# Side-chain replacements in a minibinder against a Sphingomonas flavodoxin-like protein

The target was a flavodoxin-like fold domain-containing protein from Sphingomonas.

Target sequence: MLNVTPGDLHHLIVLGHPAPNSFNHAVASAYADSIRQCGQSPTIRDLYAIGFDPLLRAAERAEAADFRLSPDVEWELELVRTARVITLVYPIWFGMPPAIITGYVDRVLGAGLSATAIRHNKPHEMLENKDFVLVTTSGSTLPWLAERGQWEGMREAFDSYLETIFSFASVEHEHLDSIVTPLAQDYAAQCLGRVADRARLVCSRVLSRAHQQQKIDKLRKGT

Starting binder sequence: DEVDIEALYSKGNIAYFLYEDDDGDDDIVLLRKESDGEFTLFSPNIDYVLRIKDRLEELWEKIF

Nothing here was measured experimentally: all structures and binding effects are computational predictions.

## Step 1: Y16V

Placed in the starting design, the first incumbent, Y16V seemed highly unfavorable to predicted binding. On binder strand 2, Tyr16 had rested against target Pro6, Cys38 and Leu207 while hydrogen bonding to Gln40 and the Cys38 backbone. The variant could not be placed reliably on the target, perhaps because valine lacks both the reach and the hydroxyl of tyrosine.

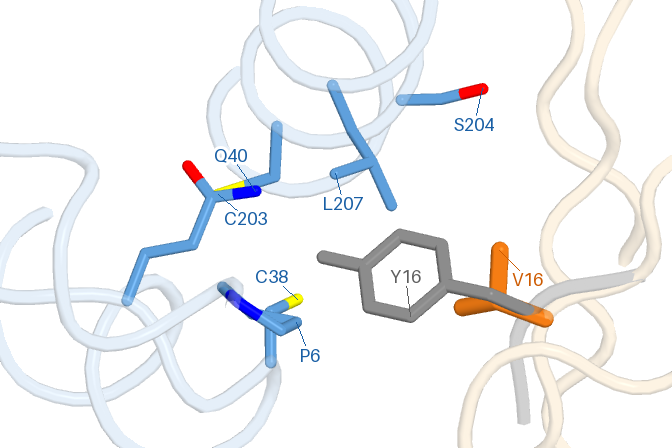
Y16V is laid onto the earlier pose near target Pro6, Cys38 and Gln40, with the old side chain gray, the new one orange and target residues blue. Throughout, dashed lines are the polar contacts of just the one model drawn; the text follows the consensus of the predictions, so the two can differ.

## Step 2: Y9W/Y16V

Due to Y9W/Y16V, the modelled interaction was undermined, and the incumbent stayed. Tyr9, on binder strand 1, had touched target Pro6 and Gly39. The loss was milder than with Y16V alone, suggesting that tryptophan partly compensated, but no dependable complex emerged to show how.

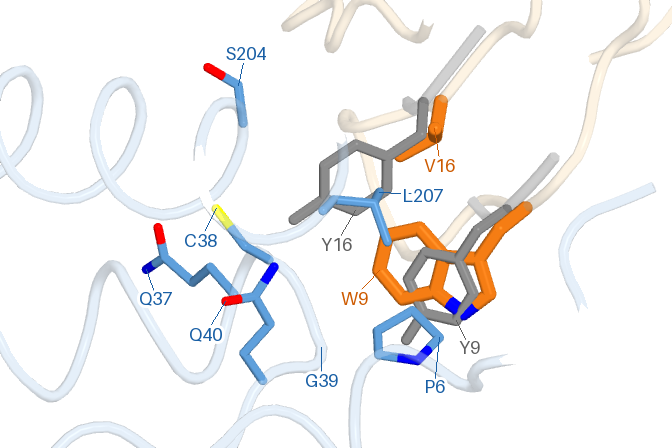
Y9W/Y16V is shown with target Pro6, Cys38, Gly39 and Gln40.

## Step 3: I28A/F42L

The I28A/F42L variant was predicted to bind far worse and was dropped. Binder Ile28, on strand 3, had met target Leu207, Ser208 and His211, while binder Phe42, on strand 4, lay against target Asp197, Arg200 and Leu201. Both replacements removed nonpolar bulk facing a target helix. The binding geometry became uncertain, and neither could be blamed alone.

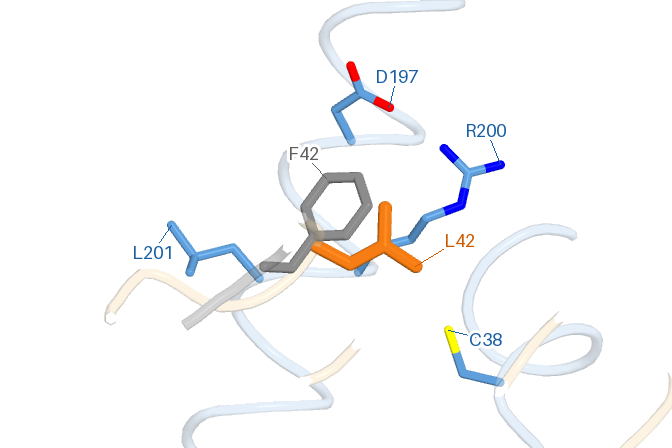
F42L is laid onto the earlier pose beside target Asp197, Arg200 and Leu201.

## Step 4: Y9W

Bearing Y9W alone, the binder was predicted to bind far more strongly, and it became the incumbent. Trp9 retained the contacts with target Pro6 and Gly39 and added Cys38, which binder Ile14 now touched too. The larger indole ring probably covered this patch at a helix end more fully.

The gain came despite losses elsewhere, including binder Lys11's hydrogen bond to the target Arg36 backbone and binder Arg32's salt bridge with target Asp197.

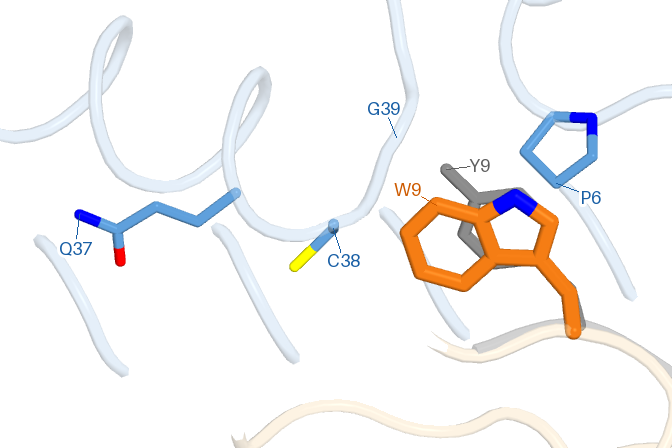
Y9W is shown with target Pro6, Gln37, Cys38 and Gly39.

## Step 5: Y16H/L30A

As a result of Y16H/L30A, computed affinity fell sharply, and the pair was discarded. Binder Tyr16 and Leu30, the latter on strand 3, had both leaned on target Cys38. Histidine may be too short to reproduce tyrosine's hydrogen bonds, and alanine may leave a gap, but there was no trustworthy bound structure to check either idea against.

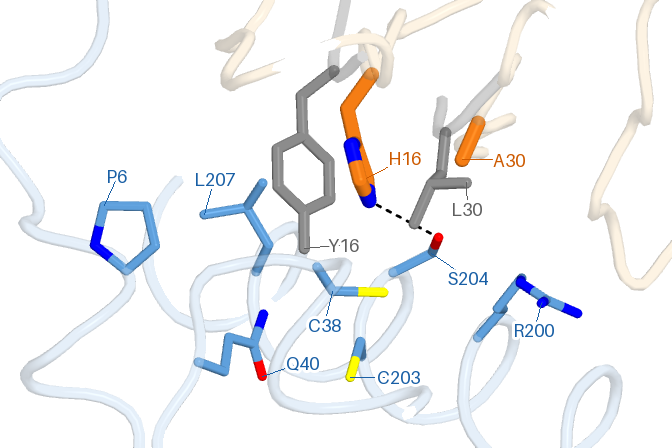
Y16H/L30A is shown with target Pro6, Cys38, Gln40 and Ser204.

## Step 6: Y16Q/L30F

In the incumbent, Y16Q/L30F appeared very unfavorable to modelled binding and was not kept. Glutamine can form hydrogen bonds but offers no ring to target Pro6 and Leu207, while phenylalanine may crowd the space beside target Cys38. With no settled placement for the binder, both explanations remained inferences.

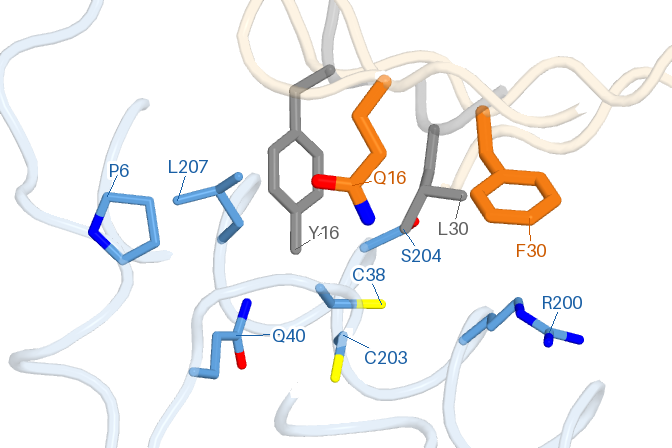
Y16Q/L30F appears beside target Cys38, Gln40, Ser204 and Leu207.

## Step 7: Y16L/F42W

Due to Y16L/F42W, the predicted interaction was severely weakened, so the incumbent stood. Leucine kept binder position 16 hydrophobic but could not supply the hydrogen bonds to target Cys38 and Gln40. Tryptophan at binder position 42 added bulk where phenylalanine had met the target helix. No convincing complex formed, and the two effects could not be separated.

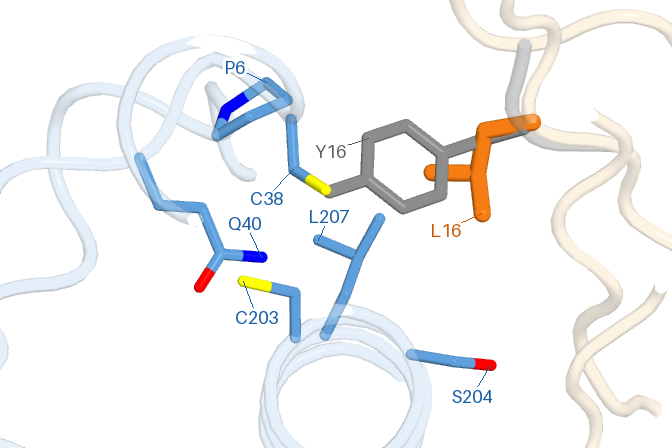
Y16L is laid onto the earlier pose near target Pro6, Cys38 and Gln40.

## Step 8: W9I

Here was the verdict on W9I: it was expected to bind far worse, and Trp9 stayed. The variant's position on the target was unresolved. A compact, branched isoleucine presumably could not span target Pro6, Cys38 and Gly39 as the flat indole had.

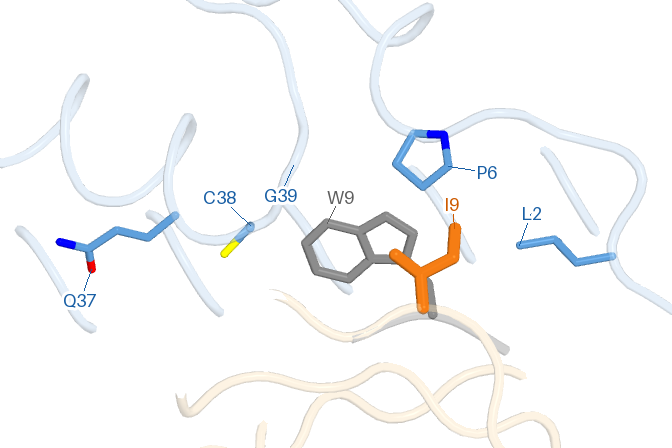
W9I is shown with target Leu2, Pro6, Cys38 and Gly39.

## Step 9: I14E/I28V

Bearing I14E/I28V, the binder was predicted to bind much less strongly, and neither replacement was retained. On binder strand 2, position 14 traded its contact with target Cys38 for a salt bridge with Arg200. Binder Val28 still reached target Leu207 and Ser208, but no longer Leu2 or His211.

Binder Leu30 also lost target Cys38, while binder Arg32 regained its salt bridge with target Asp197. The added charge pairs apparently could not repay the lost packing.

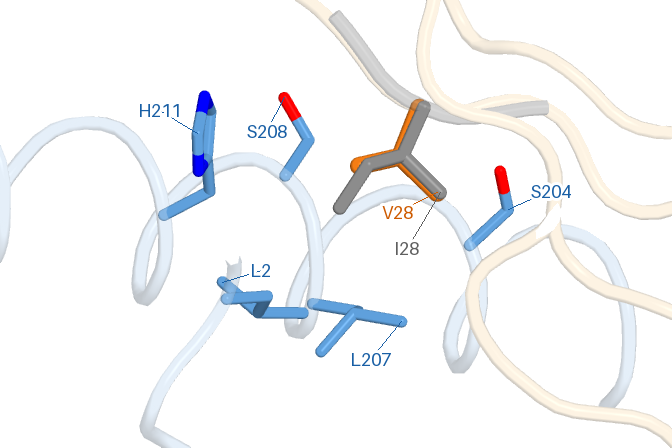
I28V is shown with target Leu2, Leu207, Ser208 and His211.

## Step 10: F42Y/P44E

As a result of F42Y/P44E, predicted affinity increased, and both replacements joined Trp9 in the incumbent. Binder Tyr42 preserved phenylalanine's contacts, including the backbone hydrogen bond to target Ser204, and added a hydrogen bond to target Asp197. In a binder loop, Glu44 lay against target Arg205 as proline had, but also formed a salt bridge with it. Either or both may have helped, since each added a polar partner without giving up packing.

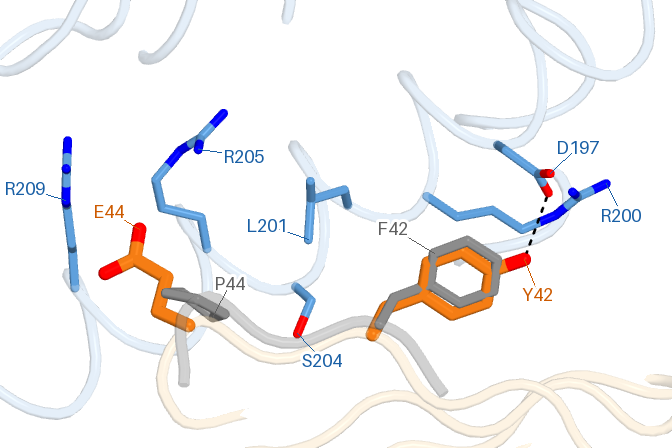
F42Y/P44E is shown with target Asp197, Arg200, Leu201 and Arg205.

## Step 11: L30W

Placed in the new incumbent, L30W seemed strongly unfavorable to computed binding and was rejected. Binder Leu30 had sat against target Cys38, whereas the variant had no reliable bound arrangement. Tryptophan, welcome at position 9, was probably too large here.

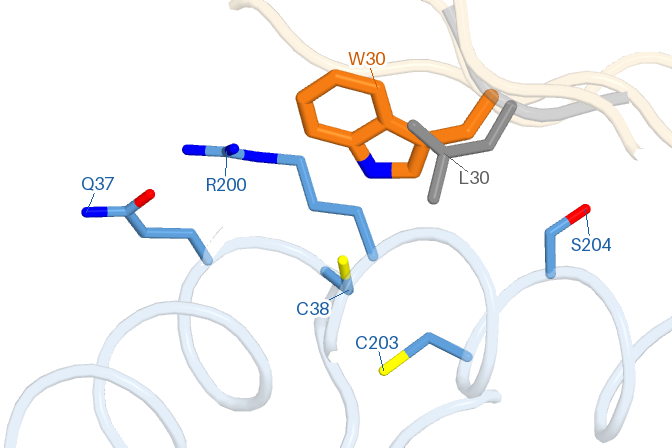
L30W appears among target Cys38, Arg200, Cys203 and Ser204.

## Step 12: R32K/E44Q

With R32K/E44Q, the modelled interaction was essentially undisturbed, and the incumbent remained. On binder strand 3, Lys32 kept a positive charge near target Arg200, as arginine had. Binder Gln44 lost the salt bridge to target Arg205 but still touched that residue and gained a hydrogen bond to Ser208. One polar interaction may have stood in for the other.

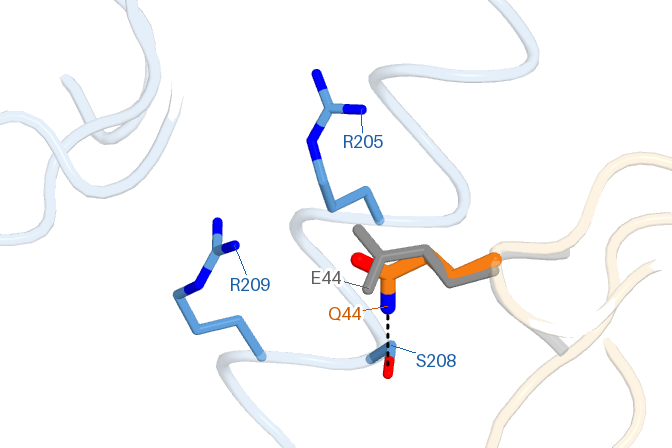
E44Q is shown with target Arg205, Ser208 and Arg209.

## Step 13: Y16V

The Y16V variant of this incumbent was predicted to bind far worse and was set aside. As in step 1, no credible complex was found. Even together, binder Trp9, Tyr42 and Glu44 did not make up for the ring and hydroxyl that Tyr16 had presented to target Cys38 and Gln40.

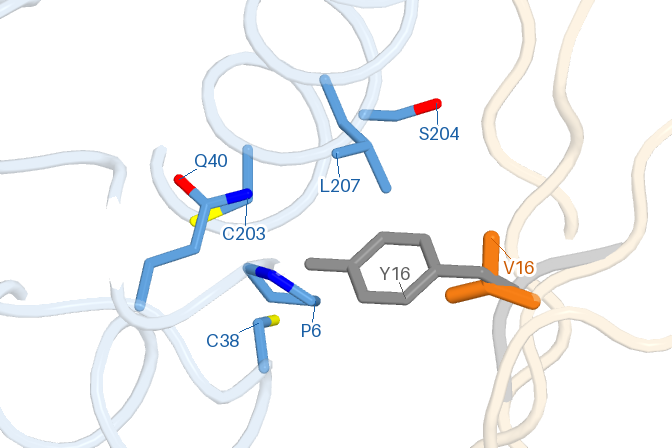
Y16V is laid onto the earlier pose beside target Cys38, Gln40 and Leu207.

## Step 14: W9L

Carrying W9L, the binder was expected to hold the target much less strongly, so Trp9 stayed. Leu9 touched target Pro6 but lost Cys38 and Gly39. Alongside the tyrosine and isoleucine results, this suggested that the position needed a broad ring as well as hydrophobicity.

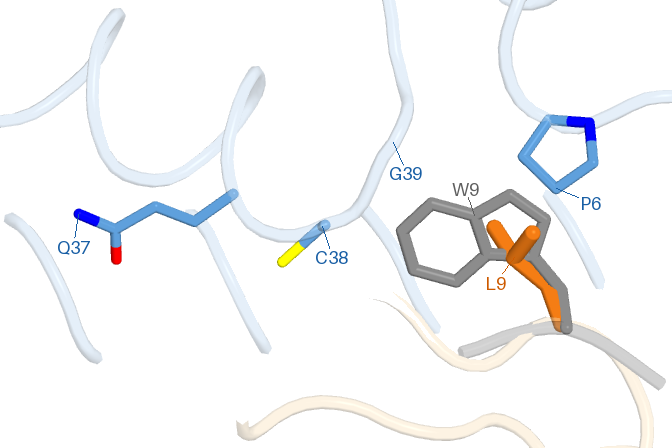
W9L is shown with target Pro6, Cys38 and Gly39.

## Step 15: L30M/Y42F

As a result of L30M/Y42F, computed affinity decreased, leaving the incumbent in place. Binder Met30 kept target Cys38 and also reached Arg200 and Ser204, while binder Phe42 lost the hydrogen bond to target Asp197. That loss, or the cost of ordering a flexible methionine, may have outweighed the wider contact.

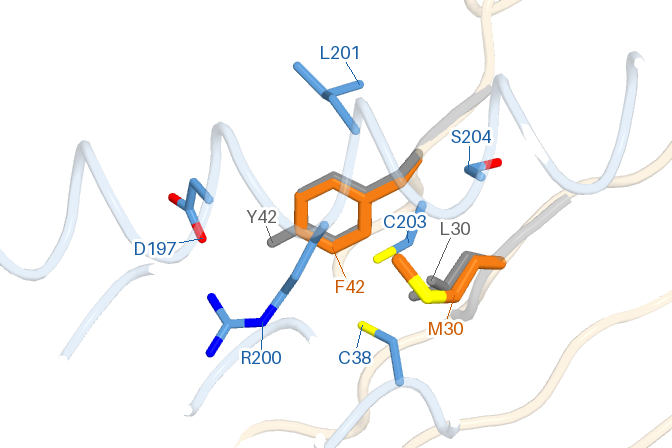
L30M/Y42F is shown with target Cys38, Asp197, Arg200 and Ser204.

## Step 16: L8V/D22E

Placed in the incumbent, L8V/D22E seemed favorable to predicted binding, and both replacements were carried forward. On binder strand 1, Leu8 had only grazed target Leu2, whereas Val8 settled against it. Binder Leu18 also gained contact with target Met1. Valine's preference for strands may have helped. Binder position 22, in a loop, made no lasting target contact before or after, so the contacts did not explain any share it had.

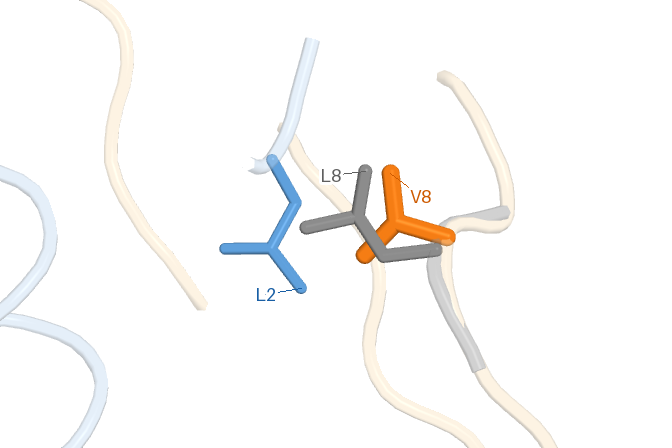
L8V is shown beside target Leu2.

## What this target wants from a binder

The best design overall carried L8V/Y9W/D22E/F42Y/P44E. It was predicted to bind far better than the start, with a confidently modelled interface.

Final binder sequence: DEVDIEAVWSKGNIAYFLYEDEDGDDDIVLLRKESDGEFTLYSENIDYVLRIKDRLEELWEKIF

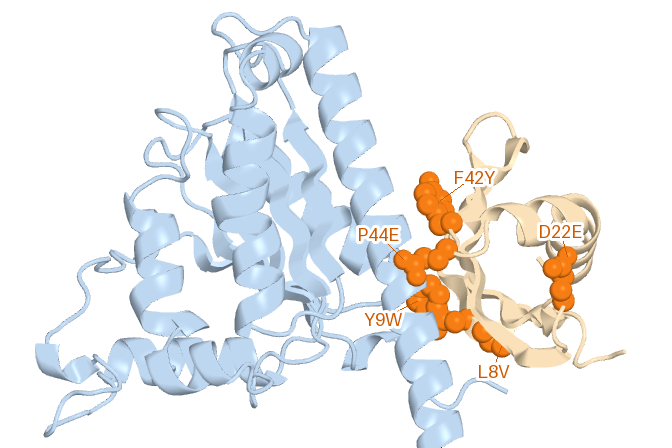
The whole final complex shows the target in pale blue and the binder in pale orange, with side chains that differ from the start as orange spheres.

The predictions favored large aromatic side chains around target Pro6 and Cys38 to Gln40: tryptophan at binder position 9 for coverage, and tyrosine at 16 for packing and hydrogen bonds. Beside them, they favored medium-sized aliphatic residues, with binder Ile14 and Leu30 on target Cys38, and binder Ile28 on target Leu207 and Ser208.

Along the target helix, the preferred design set binder Tyr42 against target Asp197 and binder Glu44 against target Arg205, although glutamine at 44 appeared tolerable. Binder Val8 met target Leu2. The evidence for positions 8, 14, 28, 42 and 44 came only from paired replacements. Binder Asp26 and Asp27 supplied further polar contacts but were never varied.

The predictions disfavored smaller side chains at 9 or 16, a bulky ring at 30, and salt bridges gained at the expense of nonpolar packing.